A nanobody against DNA polymerase V, trial by trial

The starting design was a 120-residue nanobody (VHH), modelled against a sequence from Enterobacteriaceae DNA polymerase V that may be a single domain. All structures and binding outcomes described here came from computation, and none was measured.

Target sequence: MPRKSEVGAAFRAAIELNPKGYKCLRTTDFVRELRARNWPFNNSDANAWIRRYQPDFVDKTEGEGDNRYWILRNMGRVH

Starting design: EVQLVESGGGLVQAGGSLRLSCAASGFTISIANSYWYRQAPGKEREWVAAIYSNGEITYADSVKGRFTISRDNSKNTVYLQMNSLKPEDTAVYYCNVLWLRDGLPIAQYWGQGTQVTVSS

Predicted complex (target, then binder):
């Protein structure tokens, strides 16, 4: 039986570094990690969770669809 | 007050078929995700199939092409049609309903399980 804390663990396991060194993930990577932990969210549910509980991750996806590209915003950088 | 009652399990020979039902009361299943899980002896419970509140359907790789999940909202019932059954499908099958709001599990309900045994 998956627990709510396992959703956060799945999210953290899906995080990778992009070529510029920023933490990032795809929605489908988060879903894959959730399914490995017996939490079968679809992309829609996974995206809703990220928007609610990971507000420092910004959707940088080009285009439509539910497989979003999420990047941790750099809280120490300003333009 | 919320009940999920599974039925349709039994003994079947390899290559056979079974249809499981999960009748819900006290809760409208169309607003939630419905799942089938299974648990073989000595193993952890594993996800098998999902029908989501938005109507999307997904399967575990081990059952794709052999199992079909469906929902009849007028009967408040979820089904699992299991074809081409194999001995490794032997398990107790559980219905699970998960109500999410903004990705947060608000409520989760489990049935009592129904035994499926596939003889070789």
């Amino acid at each position: 039986m998956p627990r709510k804390s396992e959703v956060g663990a799945a999210f953290r396991a899906a995080i990778e570094l992009n070529p510029k060194g920023y933490k990032c993930l795809r929605t489908t990577d988060f879903v894959r990690e959730l399914r490995a932990r017996n939490w079968p969210f679809n992309n829609s549910d996974a995206n809703a969770w990220i928007r609610r509980y990971q507000p420092d991750f910004v959707d940088k996806t080009e285009g439509e669809g539910d497989n979003r590209y999420w990047i941790l915003r750099n809280m120490g950088r300003v333009h | 007050e919320v009940q999920l009652v599974e039925s349709g399990g039994g003994l079947v020979q390899a290559g056979g078929s079974l249809r499981l039902s999960c009748a819900a009361s006290g809760f409208t299943i169309s607003i939630a995700n419905s799942y089938w899980y299974r648990q073989a002896p000595g193993k952890e419970r594993e996800w098998v199939a999902a029908i989501y509140s938005n109507g999307e359907i997904t399967y575990a790789d081990s059952v794709k092409g052999r199992f079909t999940i469906s929902r009849d909202n007028s009967k408040n019932t979820v089904y699992l049609q299991m074809n081409s059954l194999k001995p490794e499908d032997t398990a107790v099958y559980y219905c699970n309903v998960l109500w999410l709001r903004d990705g947060l599990p608000i409520a989760q309900y489990w049935g009592q399980g129904t035994q499926v045994t596939v003889s070789s």

Numbering is sequential along each chain and follows no antibody scheme. The binder sat against a target loop running from N38 to N42. Its framework residues Y37, R45 and W47 hydrogen-bonded to target N38, while Y35 in CDR1 and Y52 in CDR2 gripped target P40. Binder N33 reached target D45, and CDR3 lay across target K4, W39, F41 and Y53. A script chose the substitutions, applying each trial to the best design so far, called the current lead.

Trial 1, L104A, scored above the starting design and became the current lead. In CDR3, the leucine had rested against target Y53, whereas the alanine lay against neighbouring R52. A smaller side chain may have let the loop settle more comfortably on this target helix.

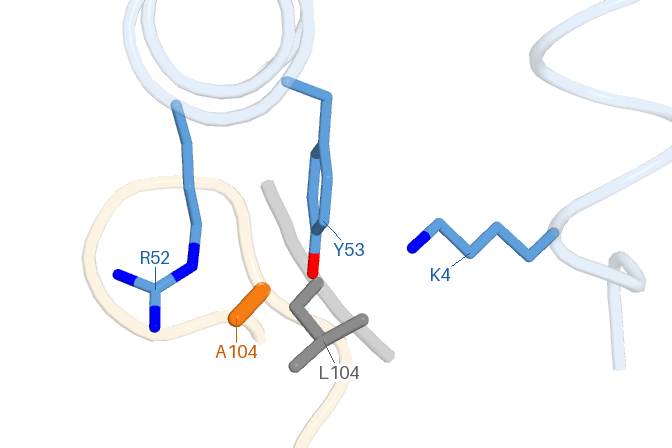
L104A near target K4, R52 and Y53, with the old side chain in gray, the new one in orange and target residues in blue. Throughout, dashed lines are the polar contacts of just the one model drawn; some don't hold up in repeat predictions, and the text doesn't count them.

Trial 2, Y52Q, gave a large predicted loss and was dropped. The tyrosine had covered target P40, F41 and N42 and hydrogen-bonded to the P40 backbone. With glutamine, the binder could not be placed reliably. Glutamine can form hydrogen bonds, but probably could not replace the ring's broad packing surface.

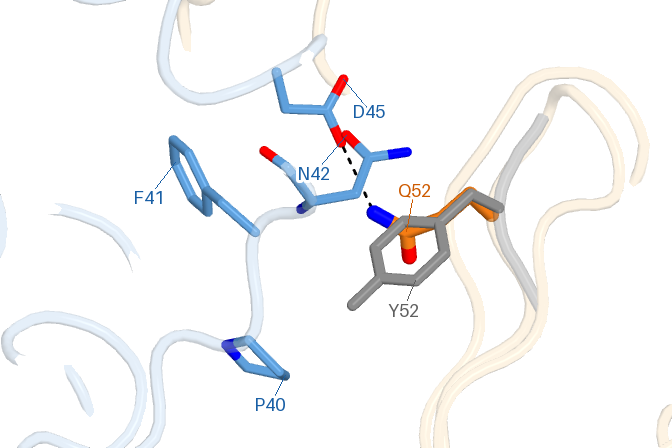
Y52Q with target P40, F41, N42 and D45.

In trial 3, Y59M was predicted to be neutral and was not kept. This CDR2 tyrosine had only grazed target R35, and methionine made no consistent contact, so there was apparently little to lose. Binder Q108 picked up a contact with target W39 without evident benefit.

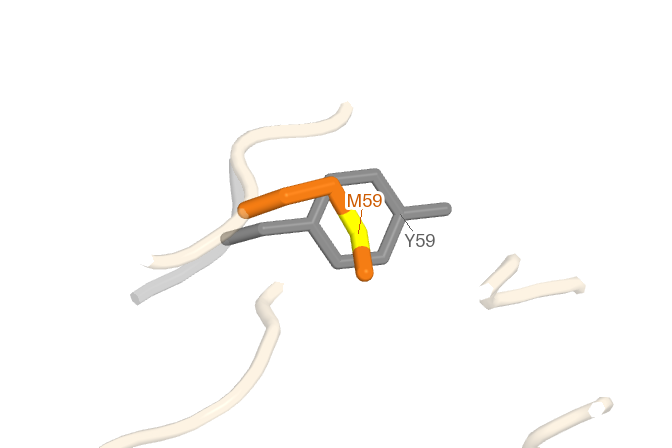
Y59M, with no target residue near enough to be drawn.

N33Y, in trial 4, scored far below the current lead. The CDR1 asparagine had hydrogen-bonded to target D45, and the tyrosine variant had no dependable binding geometry. A short amide is well suited to meeting a nearby carboxylate, and the much longer tyrosine may not have fitted.

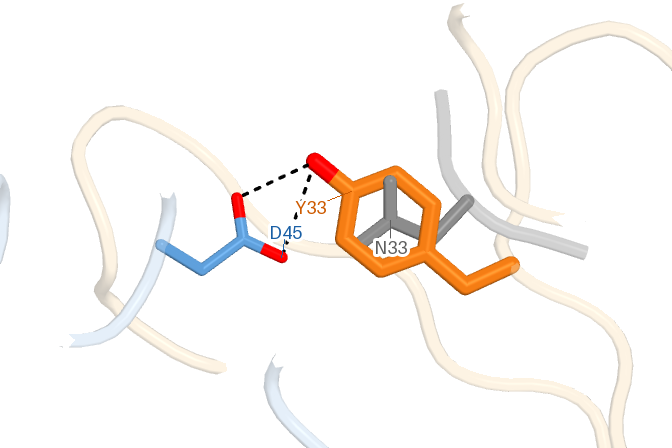
N33Y beside target D45.

Trial 5, T58D, was expected to enhance affinity and joined L104A in the current lead. The CDR2 threonine had merely brushed target R35, but aspartate formed a salt bridge with it. The backbone of binder Y59 also gained a hydrogen bond to that arginine, while binder Y52 lost its bond to the target P40 backbone. Pairing opposite charges plausibly outweighed that cost.

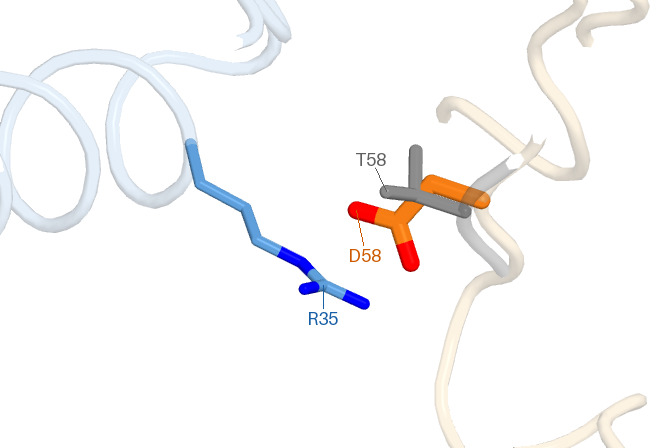
T58D beside target R35.

Trial 6 combined E56T+D58N and produced a large predicted loss. In CDR2, T56 kept the glutamate's hydrogen bond to target N42 but not its packing, and uncharged N58 gave up the salt bridge with target R35. Binder Y52 regained its bond to target P40, without rescuing the design. The missing charge was a reasonable suspect, but neither substitution was tested alone.

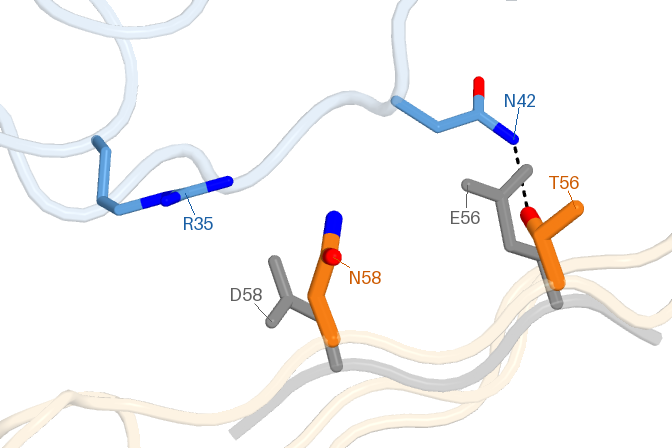
E56T+D58N with target R35 and N42.

Y52I, in trial 7, was predicted to be strongly deleterious. The tyrosine in the current lead lay across target P40, F41 and N42, and with isoleucine no trustworthy complex emerged. Since both glutamine and isoleucine had fared badly, the flat aromatic shape seemed to matter more than polarity or hydrophobicity alone.

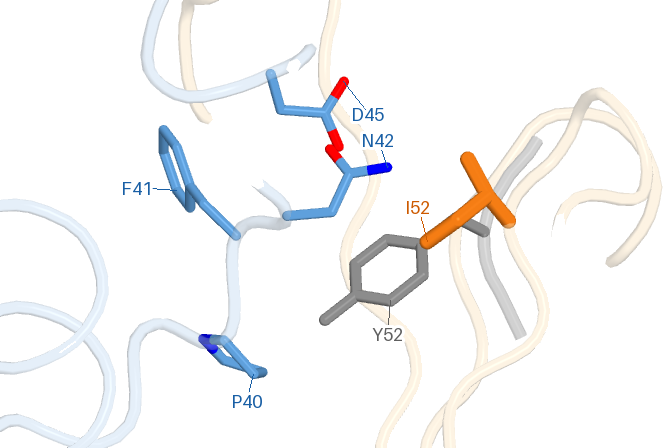
Y52I with target P40, F41, N42 and D45.

Trial 8, L98N+P105A, scored far below the current lead. In CDR3, N98 still met target W39 as leucine had, while A105 kept the proline's faint contact with target Y53 but not that with W39. The binder shifted: its L100 moved from target F41 and D45 to A48 and W49, and its Y59 lost the bond to target R35. A polar amide may be a poorer partner for tryptophan, and removing proline may have loosened the loop, but the two effects could not be separated.

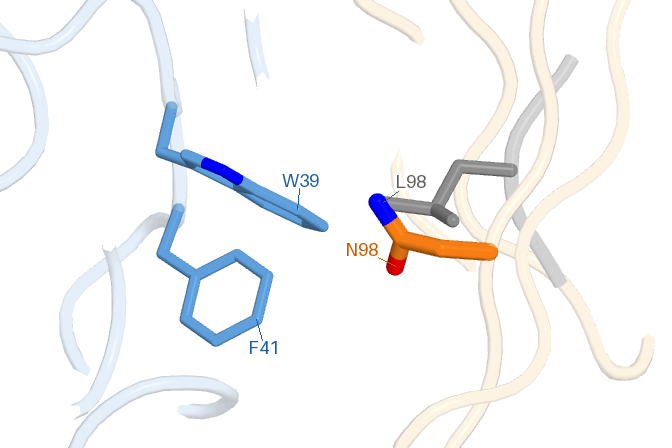
L98N with target W39 and F41.

In trial 9, L100Y was expected to reduce affinity. This CDR3 leucine had nestled against both target F41 and D45, whereas tyrosine retained only F41. The larger, rigid ring perhaps matched that surface less well than a compact hydrophobic side chain.

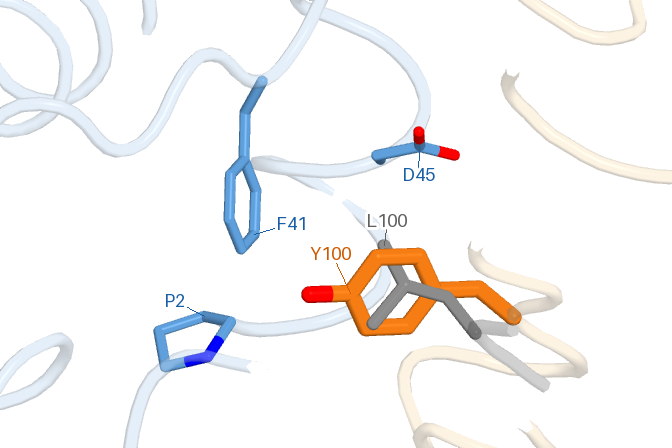
L100Y with target P2, F41 and D45.

Y52G+L98Y, in trial 10, brought a large predicted loss. Binder Y52 had covered target P40 through N42, and binder L98 had leaned on target W39, but the variant's placement was too uncertain to assign new contacts. Losing the ring at position 52 could have sufficed, given trials 2 and 7, so the effect of L98Y remained unknown.

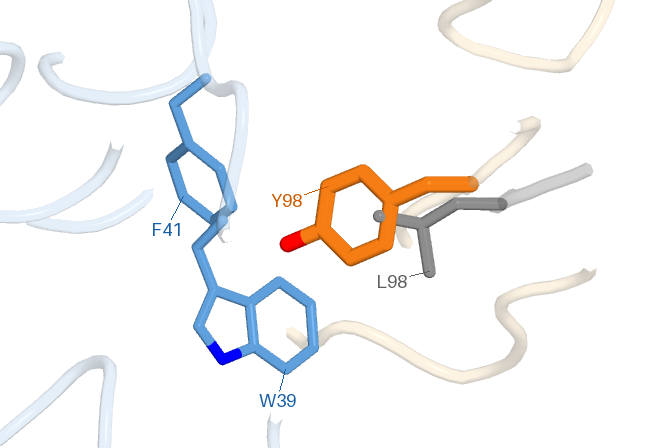
L98Y with target W39 and F41.

Trial 11, the reversion A104L, scored below the current lead. By then the alanine touched both target R52 and Y53, while the restored leucine reached only Y53. This agreed with trial 1 and strengthened the inference that a small residue fitted better against this helix.

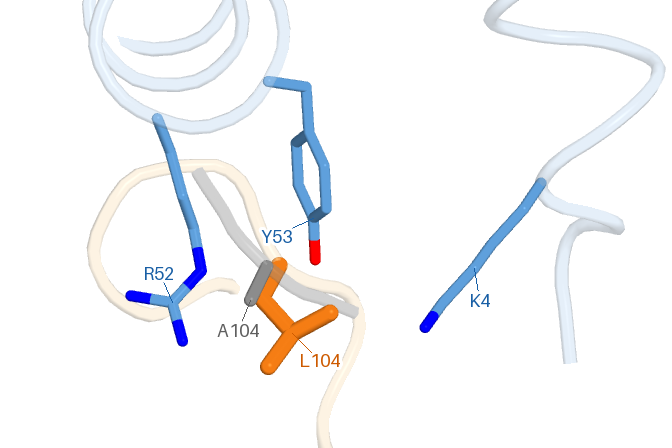
A104L with target K4, R52 and Y53.

Trial 12, Y35M+D58S, was predicted to be deleterious. Methionine still lay against target P40 but lacked the tyrosine's hydrogen bond to its backbone, and serine could not keep the salt bridge with target R35. The binder moved, and its Y37, R45 and W47 lost their hydrogen bonds to target N38. New bonds from binder N33 and Y37 to the target backbone apparently did not compensate. Either substitution, or both, could have been responsible.

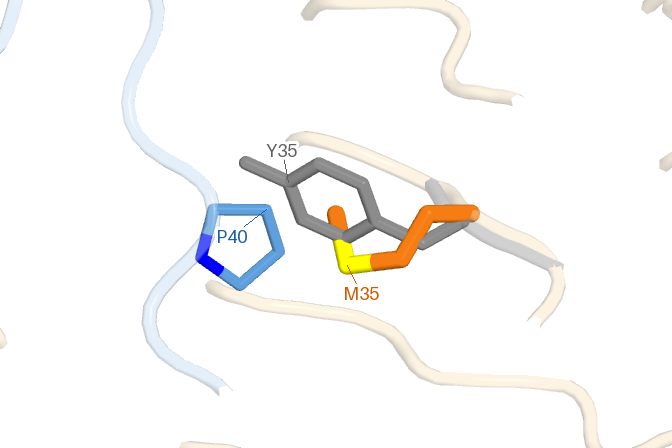
Y35M beside target P40, with the old binder laid onto the new pose.

In trial 13, E56L gave a predicted loss. The glutamate had both hydrogen-bonded to and rested against target N42, which leucine hardly reached. A hydrocarbon side chain cannot hydrogen-bond to an amide, suggesting that this position needed a polar group.

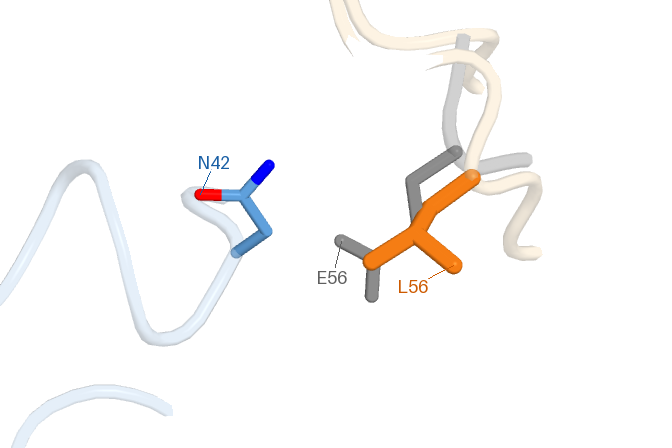
E56L beside target N42.

D102W, in trial 14, scored below the current lead. At this CDR3 position, aspartate and tryptophan both made only glancing contact with target A48 and R52, so the contacts did not explain the result.

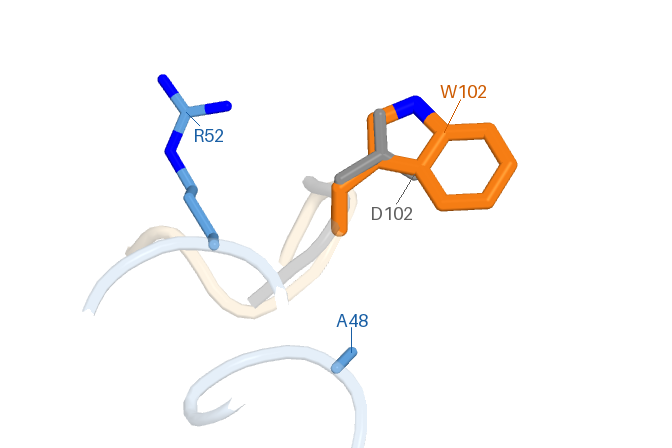
D102W with target A48 and R52.

Trial 15, P105L, scored about level with the current lead and was not carried forward. Proline had skimmed target W39 and Y53, and leucine skimmed only Y53. Binder Y52 regained its bond to target P40 as binder Y59 lost its bond to target R35. The proline thus seemed dispensable, hinting that L98N had mattered in trial 8, although alanine and leucine need not behave alike.

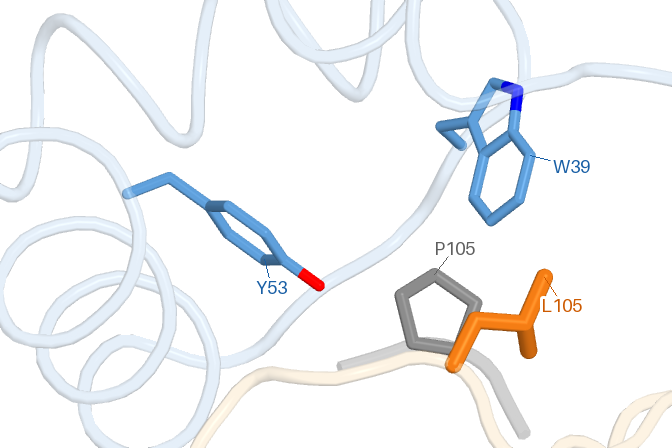
P105L with target W39 and Y53.

L100N, in trial 16, was expected to reduce affinity sharply. Unlike leucine, asparagine left target F41 and lay only loosely near D45 and A48. Binder A104 also lost contact with target R52, and binder Y59 its bond to target R35, despite gains elsewhere such as binder L98 meeting target F41. Together with trial 9, this suggested that position 100 needed hydrophobic packing, which tyrosine partly supplied and asparagine did not.

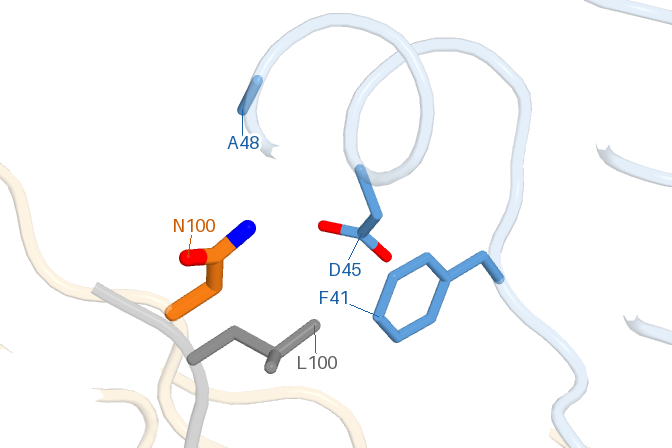
L100N with target F41, D45 and A48.

Trial 17, P105L+Q108D, was predicted to be beneficial and became the current lead. In CDR3, Q108 had hydrogen-bonded to the backbone of target M1, whereas D108 lay against M1 and R3 and formed a salt bridge with R3. Where proline had only skimmed the target, L105 now pressed against its R3 and K4. Binder N96 added a hydrogen bond to target R3, and binder Y37 and W47 gained packing against target W39 and N38, respectively. Because P105L alone had been neutral, the gain pointed to Q108D, probably through charge pairing with the target's basic N-terminal segment. Whether it also required L105 was not tested.

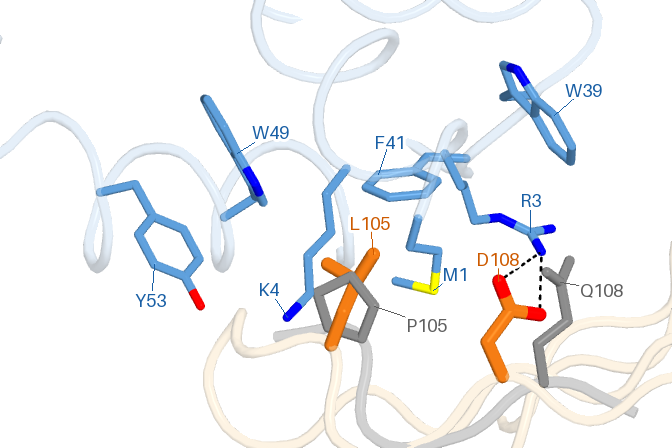
P105L+Q108D with target M1, R3, K4 and nearby aromatic residues.

The best design overall carried T58D+L104A+P105L+Q108D. It scored far above the starting design, and its interface was predicted with confidence.

Final design: EVQLVESGGGLVQAGGSLRLSCAASGFTISIANSYWYRQAPGKEREWVAAIYSNGEIDYADSVKGRFTISRDNSKNTVYLQMNSLKPEDTAVYYCNVLWLRDGALIADYWGQGTQVTVSS

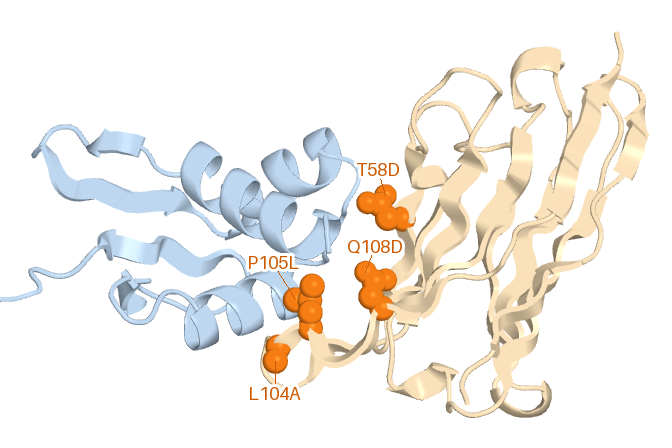
The whole final complex, with the target in pale blue, the binder in pale orange and the side chains that differ from the start as orange spheres.

For this target, the predictions favored a binder centred on the N38 to N42 loop. Binder Y37, R45 and W47 held target N38, and binder Y35 held target P40, though none of these was varied alone. Around that core, the preferred binder residues were an aromatic tyrosine at 52, a short hydrogen-bonding asparagine at 33 for target D45, a polar glutamate at 56 for target N42, a hydrophobic leucine at 100 for target F41, and a small alanine at 104 against target R52. Acidic side chains at binder positions 58 and 108 were favored as partners for target R35 and R3, the latter tested only alongside L105. The predictions argued against removing the binder's ring at 52, adding bulk at 33 or 104, replacing the leucine at 100 with an amide or a large ring, and putting leucine at 56 or tryptophan at 102.